Researcher: The target is nuclear transport factor 2B from seed plants. Its site combines strands and loops, and the binder is an antibody Fv.

Target sequence: MDADALAKAFVEHYYTTFDNNRAGLVNLYQDSSLLTFEGQKIQGAQNIVAKLTSLPFNQCLHSITTVDCQPSSAPNGMLVFVSGNLQLAGEQHALKFSQMFHLLPTPQGSYYVSNDIFRLNYA

Starting design: VH: QVQLVQSGAEVKKPGASVKVSCKASGYTFTDHGINWVRQAPGQGLEWMGWINPRNGNTDYAQKVQGRVTMTADTSTSTAYMDLRSLRSDDTAVYYCARNYKDLDYDYIDVWGQGTTVTVSS VL: DIVMTQTPLSLSVTPGQPASISCKSSQSLLFLDRKNYLYWYLQKPGQPPQLLIYEASNRFSGVPDRFSGSGSGTDFTLKISRVEAEDVGIYYCMQQRERPDTFGQGTKVEIK

Modelled complex:
Amino acid sequence: MDADALAKAFVEHYYTTFDNNRAGLVNLYQDSSLLTFEGQKIQGAQNIVAKLTSLPFNQCLHSITTVDCQPSSAPNGMLVFVSGNLQLAGEQHALKFSQMFHLLPTPQGSYYVSNDIFRLNYA
Amino acid sequence: QVQLVQSGAEVKKPGASVKVSCKASGYTFTDHGINWVRQAPGQGLEWMGWINPRNGNTDYAQKVQGRVTMTADTSTSTAYMDLRSLRSDDTAVYYCARNYKDLDYDYIDVWGQGTTVTVSS
Amino acid sequence: DIVMTQTPLSLSVTPGQPASISCKSSQSLLFLDRKNYLYWYLQKPGQPPQLLIYEASNRFSGVPDRFSGSGSGTDFTLKISRVEAEDVGIYYCMQQRERPDTFGQGTKVEIK
Repeated sequence: MDADALAKAFVEHYYTTFDNNRAGLVNLYQDSSLLTFEGQKIQGAQNIVAKLTSLPFNQCLHSITTVDCQPSSAPNGMLVFVSGNLQLAGEQHALKFSQMFHLLPTPQGSYYVSNDIFRLNYA
Repeated sequence: QVQLVQSGAEVKKPGASVKVSCKASGYTFTDHGINWVRQAPGQGLEWMGWINPRNGNTDYAQKVQGRVTMTADTSTSTAYMDLRSLRSDDTAVYYCARNYKDLDYDYIDVWGQGTTVTVSS
Repeated sequence: DIVMTQTPLSLSVTPGQPASISCKSSQSLLFLDRKNYLYWYLQKPGQPPQLLIYEASNRFSGVPDRFSGSGSGTDFTLKISRVEAEDVGIYYCMQQRERPDTFGQGTKVEIK
């Protein structure tokens, strides 16, 4: 599976888990993982998922517009950049967002999110 | 030039139906929503509903739910509002209005000239 | 439904003087995207409404800079720095934060 296909599969899995079973995202982060969410820095899988589950998102649906992928300077690392819309159930207006993931391999042959930057796009 | 041109004035009896048309020009009809807003004589503005011309999805004010049908014909770039079981308090000027929406903007910007509907016995 | 309350309901202004119209909503109009879904319209005599201000504070294209909108959450203001004869009509605030869209009662502005 080439890098672009792997990135798209990761993105599909990430947002499906976010939208349907957000607590399950803990399995994609590690203690070393760092999330910047709208400028707030949060470290560690437990703290990151606590932040994500505390958001005022009862039910939501991510609609992905673009996915870009590049190898990072880390061995087998991937940079993934996502843009799209976030629709909250019961809301008329969607939120525009961008998100960057830096994926690193695990010893088990999978990937985890080492770095994560999330932005609502206001302009 | 973006325009919404509505059908002419109607006089109806209680219990009848009225269908007001709203022909759009000067923009891609399926890119933006159409609101219907009415104004009874000497009164303020009252939103009646909205349609997405691309997929036909609608949303209606509860006061007219069950009596109104909003449709859009993309081949003629025309929106329609069909109001049934008319009552004297349905007497109003009826406006269609474009809900412009893109990545940056969301507003009602262009209004039709209005269609006077008079319901009298 | 979100109730929109305008004050005053009527305003008589000497030409060249300022005017100010208040609009209060029963619920916050601020959404997670940091936008206030509050709009101001002018309906001149015999005409359909025309958009003046969108998202609380942005002037629509072609609207003179004597018109300004401000406020956030539940309290909003439209100001006209110098009222001109062409500004006569009924001013409405309107919300699109959640359906149904709702309007204030209107503020009639007249020249004294």

How should I read the ranked variants?

Modeller: Both structures and outcomes are computed predictions about the interface, not measurements. Each candidate is built on and compared with the incumbent, the best design so far. HC and LC mark the binder's heavy and light chains, each numbered sequentially.

Researcher: What does LC R99E do?

Modeller: The modelled interaction gets weaker. LC Arg99, in CDR-L3, rests against target Gln92, whereas the glutamate cannot be placed reliably. A negative charge may be unwelcome near target Glu91.

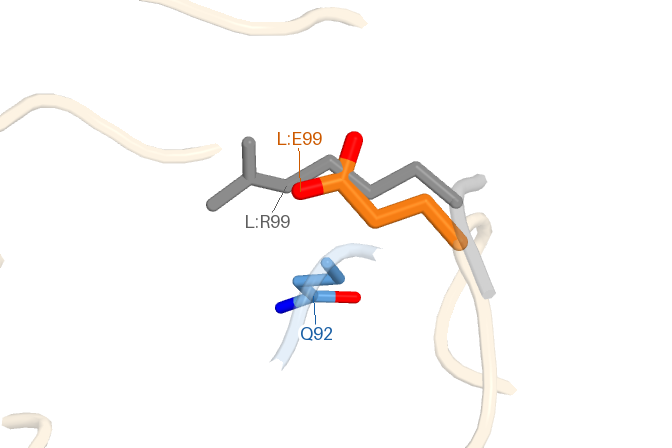
LC R99E is shown with target Gln92, with the old side chain gray, the new one orange and the target blue. Here and below, any dashes link polar atoms that lie close in one sampled model; only those that persist from model to model count as bonds in the text.

Researcher: And HC L103D with LC Q96M?

Modeller: Predicted binding is about the same, so the incumbent stays. Before and after, HC residue 103 in CDR-H3 hydrogen-bonds to target Lys96, and LC residue 96 in CDR-L3 to target His93. Both are backbone bonds, which may explain the tolerance for these side chains.

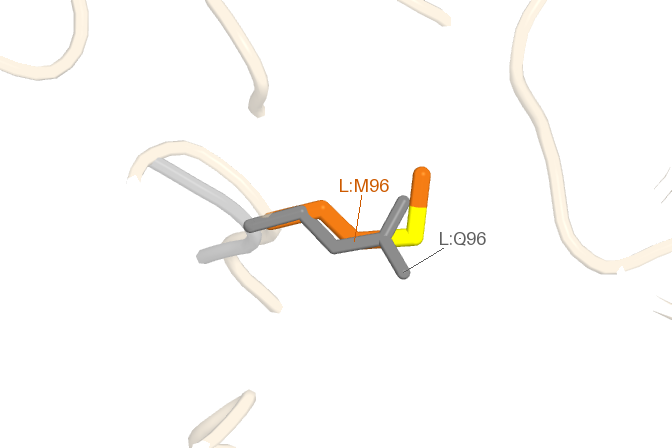
LC Q96M is shown, with no target residue close enough to draw.

Researcher: What about HC L103Y with LC R34S?

Modeller: That pair is predicted to diminish binding. LC Arg34, in CDR-L1, forms a salt bridge with target Glu38 and both packs against and hydrogen-bonds to target Tyr122. Neither new residue has a dependable position. Serine probably lacks arginine's reach, but the bulky tyrosine could also disturb the backbone bond to target Lys96.

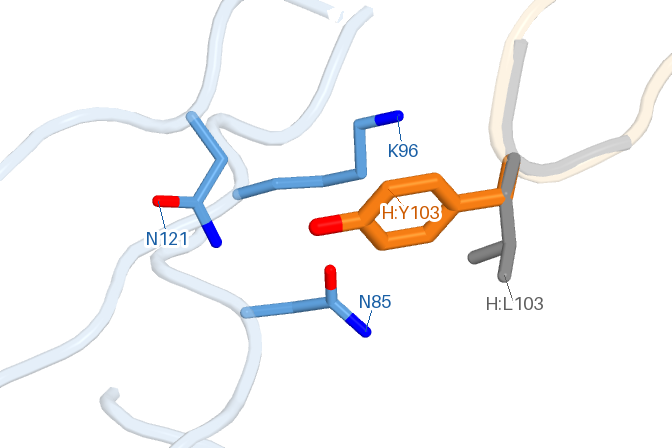
HC L103Y is laid onto the earlier design's pose beside target Asn85, Lys96 and Asn121.

Researcher: How do LC L32Y and Y37A fare?

Modeller: The modelled interaction gets much weaker. In CDR-L1, Leu32 nestles against target Pro56, Phe57 and Leu95, while Tyr37 lies against target His93. The candidate's geometry is uncertain. Tyrosine might crowd the hydrophobic patch, and alanine removes a packing ring, but their effects cannot be separated.

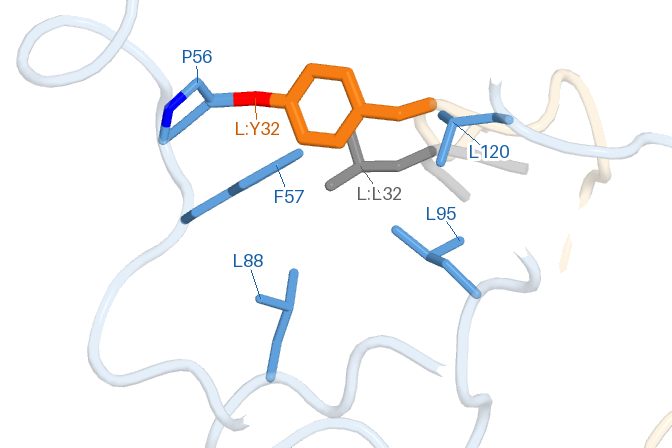
LC L32Y is shown with target Pro56, Phe57, Leu88, Leu95 and Leu120.

Researcher: What happens with LC F31Y and Q96D?

Modeller: Together they are predicted to boost binding, and both carry forward. LC Phe31 contacts target Leu88, Glu91, His93 and Leu95, and tyrosine keeps all but Leu88. LC Asp96 retains the backbone bond to target His93. These contacts do not explain the gain, though more polar side chains may suit this polar loop.

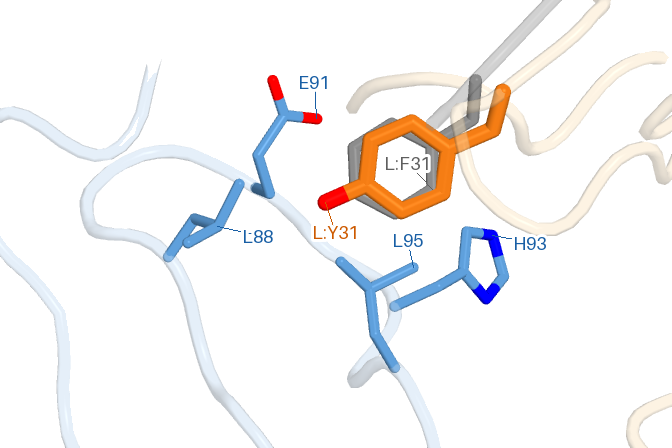
LC F31Y is shown with target Leu88, Glu91, His93 and Leu95.

Researcher: And HC L103D with HC D106T?

Modeller: The modelled interaction gets stronger, making this the incumbent. Yet HC Asp103 has no steady contact in place of the bond to target Lys96, and HC Thr106 only grazes target His93, to which aspartate was hydrogen-bonded. Meanwhile, target Gln92 gains a backbone hydrogen bond with LC Asp96 and a hydrogen bond with LC Arg99. The benefit may therefore be indirect, with the CDR-H3 replacements letting CDR-L3 settle better.

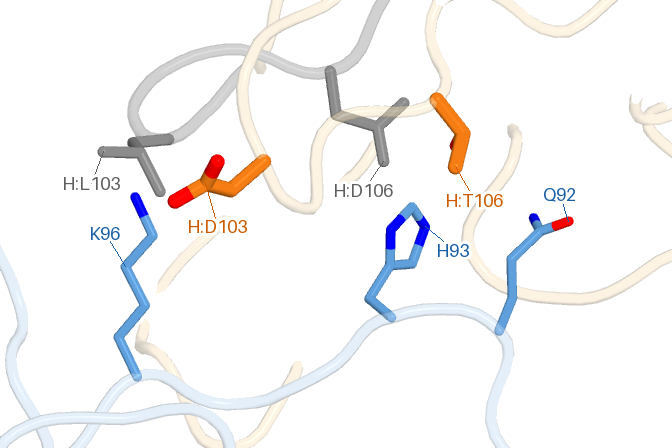
HC L103D and D106T are shown with target Gln92, His93 and Lys96.

Researcher: What does LC D33Y do?

Modeller: It is predicted to diminish binding sharply. LC Asp33, in CDR-L1, sits against target Leu95, and the tyrosine has no trustworthy placement. Although a ring might seem a good partner for leucine, this spot may depend on aspartate's compact shape or charge.

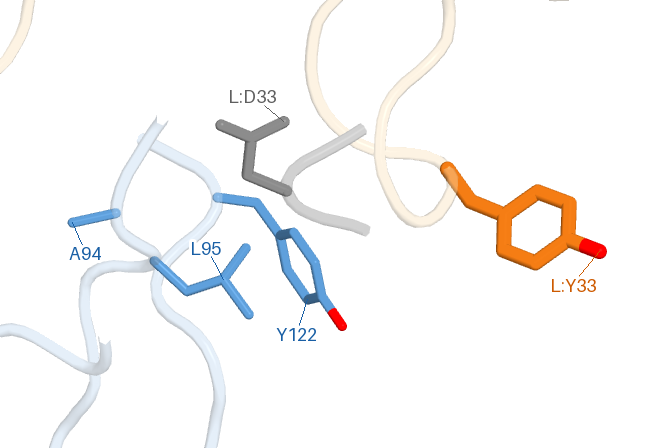
LC D33Y is laid onto the earlier design's pose beside target Ala94, Leu95 and Tyr122.

Researcher: How about LC L32A with R34W?

Modeller: Here the modelled interaction gets far weaker. In this incumbent, LC Leu32 contacts only target Leu95, and LC Arg34 simply leans on target Tyr122. Both contacts survive, and tryptophan even adds a hydrogen bond to that tyrosine, so the contacts leave the drop unexplained. Alanine's smaller hydrophobic surface or the lost positive charge could contribute.

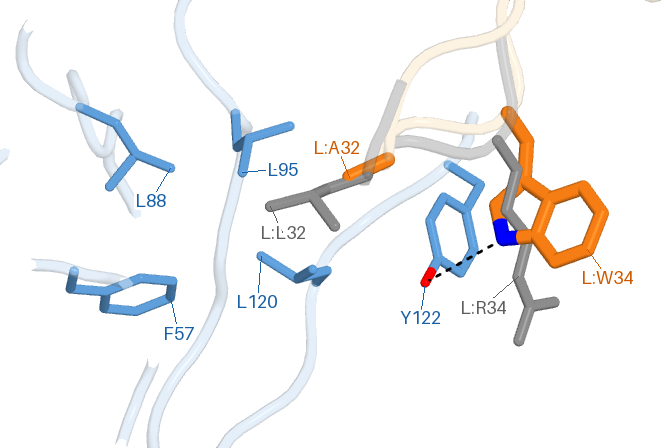
LC L32A and R34W are shown with target Phe57, Leu88, Leu95, Leu120 and Tyr122.

Researcher: And LC R34T alone?

Modeller: This replacement is predicted to diminish binding. Threonine touches target Tyr122, as arginine does, so touching is apparently not enough. Arginine's length or charge may matter, consistent with the candidates carrying serine or tryptophan here.

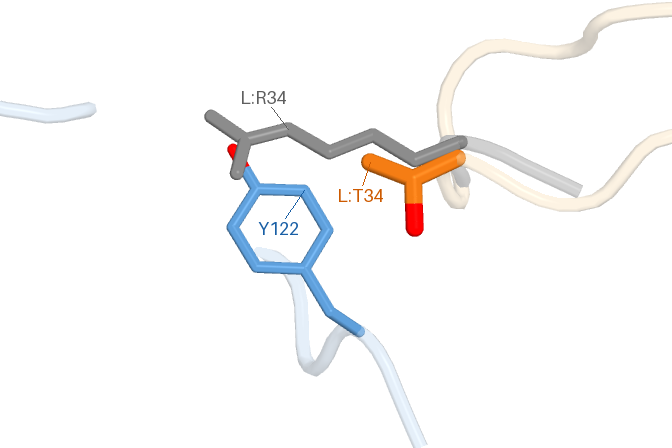
LC R34T is shown with target Tyr122.

Researcher: What comes of LC Y31K?

Modeller: The modelled interaction becomes much weaker. LC Tyr31 spreads across target Glu91, His93 and Leu95, while lysine's position is unresolved. Lysine could in principle pair with the glutamate, but a flexible, charged chain probably cannot replace a flat packing surface.

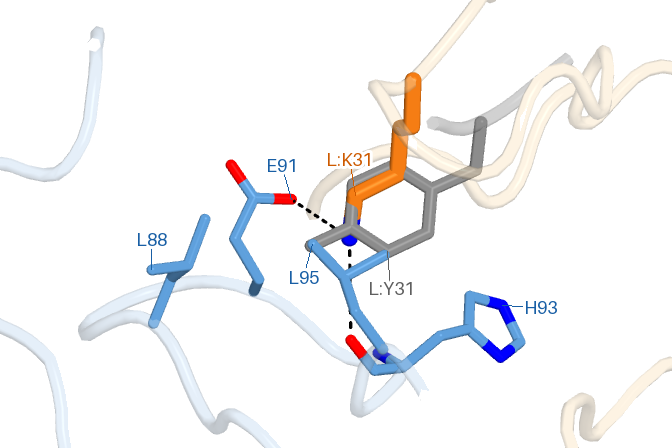
LC Y31K is shown with target Leu88, Glu91, His93 and Leu95.

Researcher: And HC D102Q with LC Y31T?

Modeller: Binding is predicted to diminish. HC residue 102, in CDR-H3, has no steady contact either way. LC Thr31 loses the ring's packing and merely brushes target Glu91. Elsewhere, LC Leu32 reaches target Phe57, LC Arg34 hydrogen-bonds to target Tyr122, and LC Arg97 packs against target Glu91, without making up the difference. The missing ring is the likelier cause, though it is not isolated.

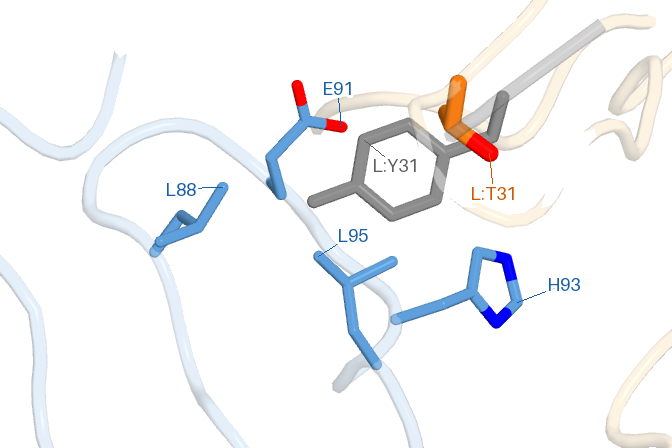
LC Y31T is shown with target Leu88, Glu91, His93 and Leu95.

Researcher: How does HC T106A with LC Y37K compare?

Modeller: Its modelled interaction is far weaker. HC Ala106 grazes target His93 just as threonine does, and LC Lys37 takes over tyrosine's contact with that histidine. However, LC Asp33 loses its contact with target Leu95. The ring at LC position 37 may help hold CDR-L1 in place, although the alanine could share the blame.

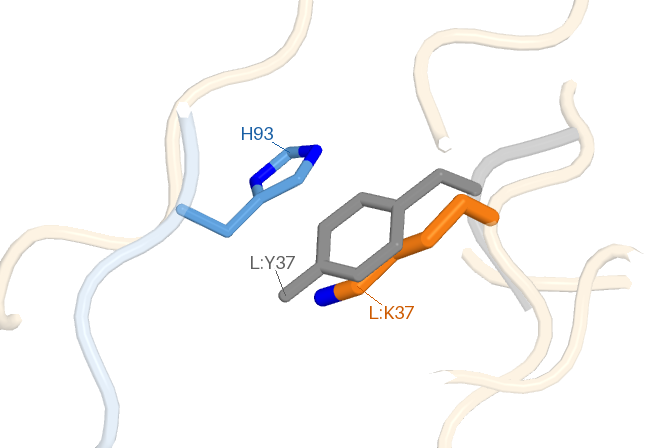
LC Y37K is shown with target His93.

Researcher: What about LC D33T with D96E?

Modeller: They are predicted to diminish binding greatly. In the incumbent, LC Asp33 meets target Leu95, while LC Asp96 makes backbone bonds to target Gln92 and His93 and a further hydrogen bond to that histidine. Neither replacement can be positioned with confidence. Threonine's branching or glutamate's extra length might upset a close fit.

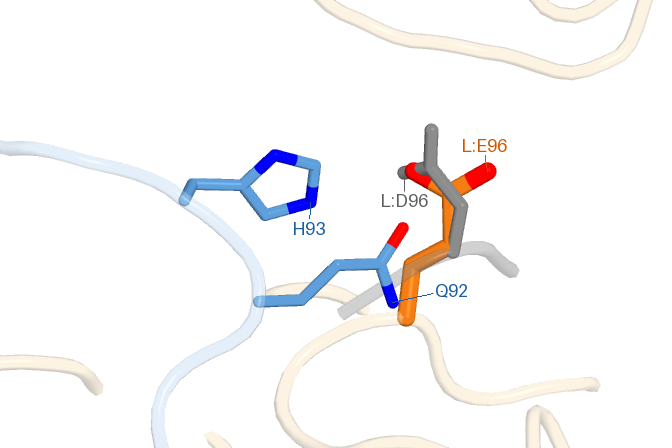
LC D96E is shown with target Gln92 and His93.

Researcher: What does LC E98R do?

Modeller: The modelled interaction gets stronger, and this candidate becomes the incumbent. LC Glu98, in CDR-L3, hardly reaches target Gln92. Arginine lies against target Gly90 and Glu91 and forms a salt bridge with the latter, plausibly turning repulsion into attraction. Target Gln92 also gains a backbone-to-backbone bond with LC Arg97 and a hydrogen bond with LC Asp101, while LC Tyr31 trades target His93 for Leu88.

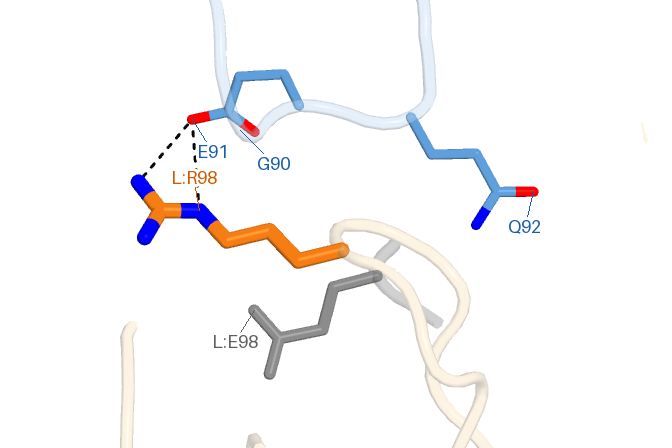
LC E98R is shown with target Gly90, Glu91 and Gln92.

Researcher: And LC Y37A with D96G?

Modeller: This pair is predicted to diminish binding severely. LC Ala37 loses the packing against target His93. LC Gly96 keeps the backbone bonds but lacks aspartate's additional bond to that histidine, and LC Arg99 loses its bond to target Gln92. New packing of HC Tyr105 against target His93 and LC Leu32 against target Phe57 does not compensate. Both removed side chains may help secure the target loop.

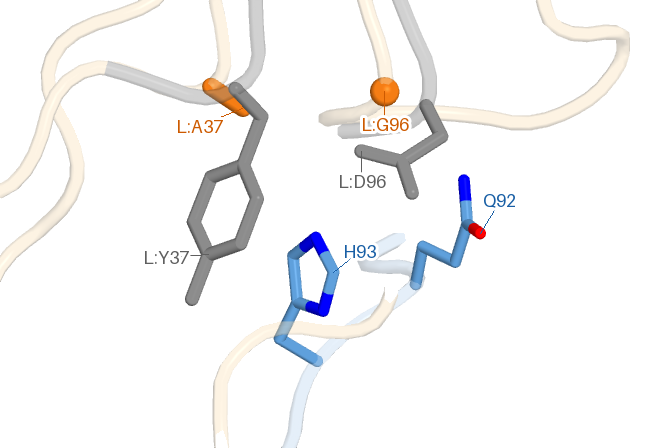
LC D96G and Y37A are shown with target Gln92 and His93.

Researcher: Which design ranks best overall?

Modeller: The one carrying HC L103D and D106T with LC F31Y, Q96D and E98R. Its modelled interaction is far stronger than the starting design's, and its interface is predicted with confidence.

Its sequence: VH: QVQLVQSGAEVKKPGASVKVSCKASGYTFTDHGINWVRQAPGQGLEWMGWINPRNGNTDYAQKVQGRVTMTADTSTSTAYMDLRSLRSDDTAVYYCARNYKDDDYTYIDVWGQGTTVTVSS VL: DIVMTQTPLSLSVTPGQPASISCKSSQSLLYLDRKNYLYWYLQKPGQPPQLLIYEASNRFSGVPDRFSGSGSGTDFTLKISRVEAEDVGIYYCMQDRRRPDTFGQGTKVEIK

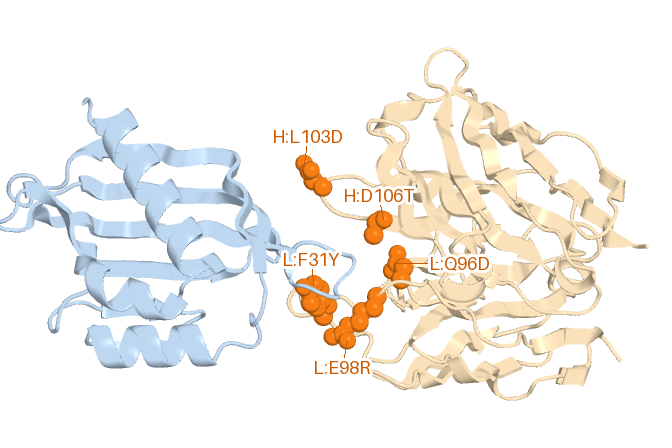
The whole final complex shows the target in pale blue and the binder in pale orange, with side chains that differ from the start as orange spheres.

Researcher: So what does this target want from a binder?

Modeller: The predictions favor an interface carried mainly by the light chain. In CDR-L1, they favor an aromatic ring at LC position 31 against target Leu88, Glu91 and Leu95, LC Leu32 and Asp33 beside target Leu95, LC Arg34 on target Tyr122, and LC Tyr37 on target His93.

In CDR-L3, they favor LC Asp96 bonding to target Gln92 and His93, followed by positive side chains: LC Arg97 and Arg98 pair with target Glu91, and LC Arg99 joins LC Asp101 in bonding to target Gln92. The heavy chain supports this in the best design, with HC Asp103 making a backbone bond to target Lys96 and HC Thr106 resting on target His93. The preferences at LC positions 32, 37 and 96 and in the heavy chain are less certain, since they come from paired replacements.

The predictions argue against acidic residues at LC positions 98 and 99, a bulky ring at LC position 33, replacing LC Arg34, and giving up the rings at LC positions 31 and 37.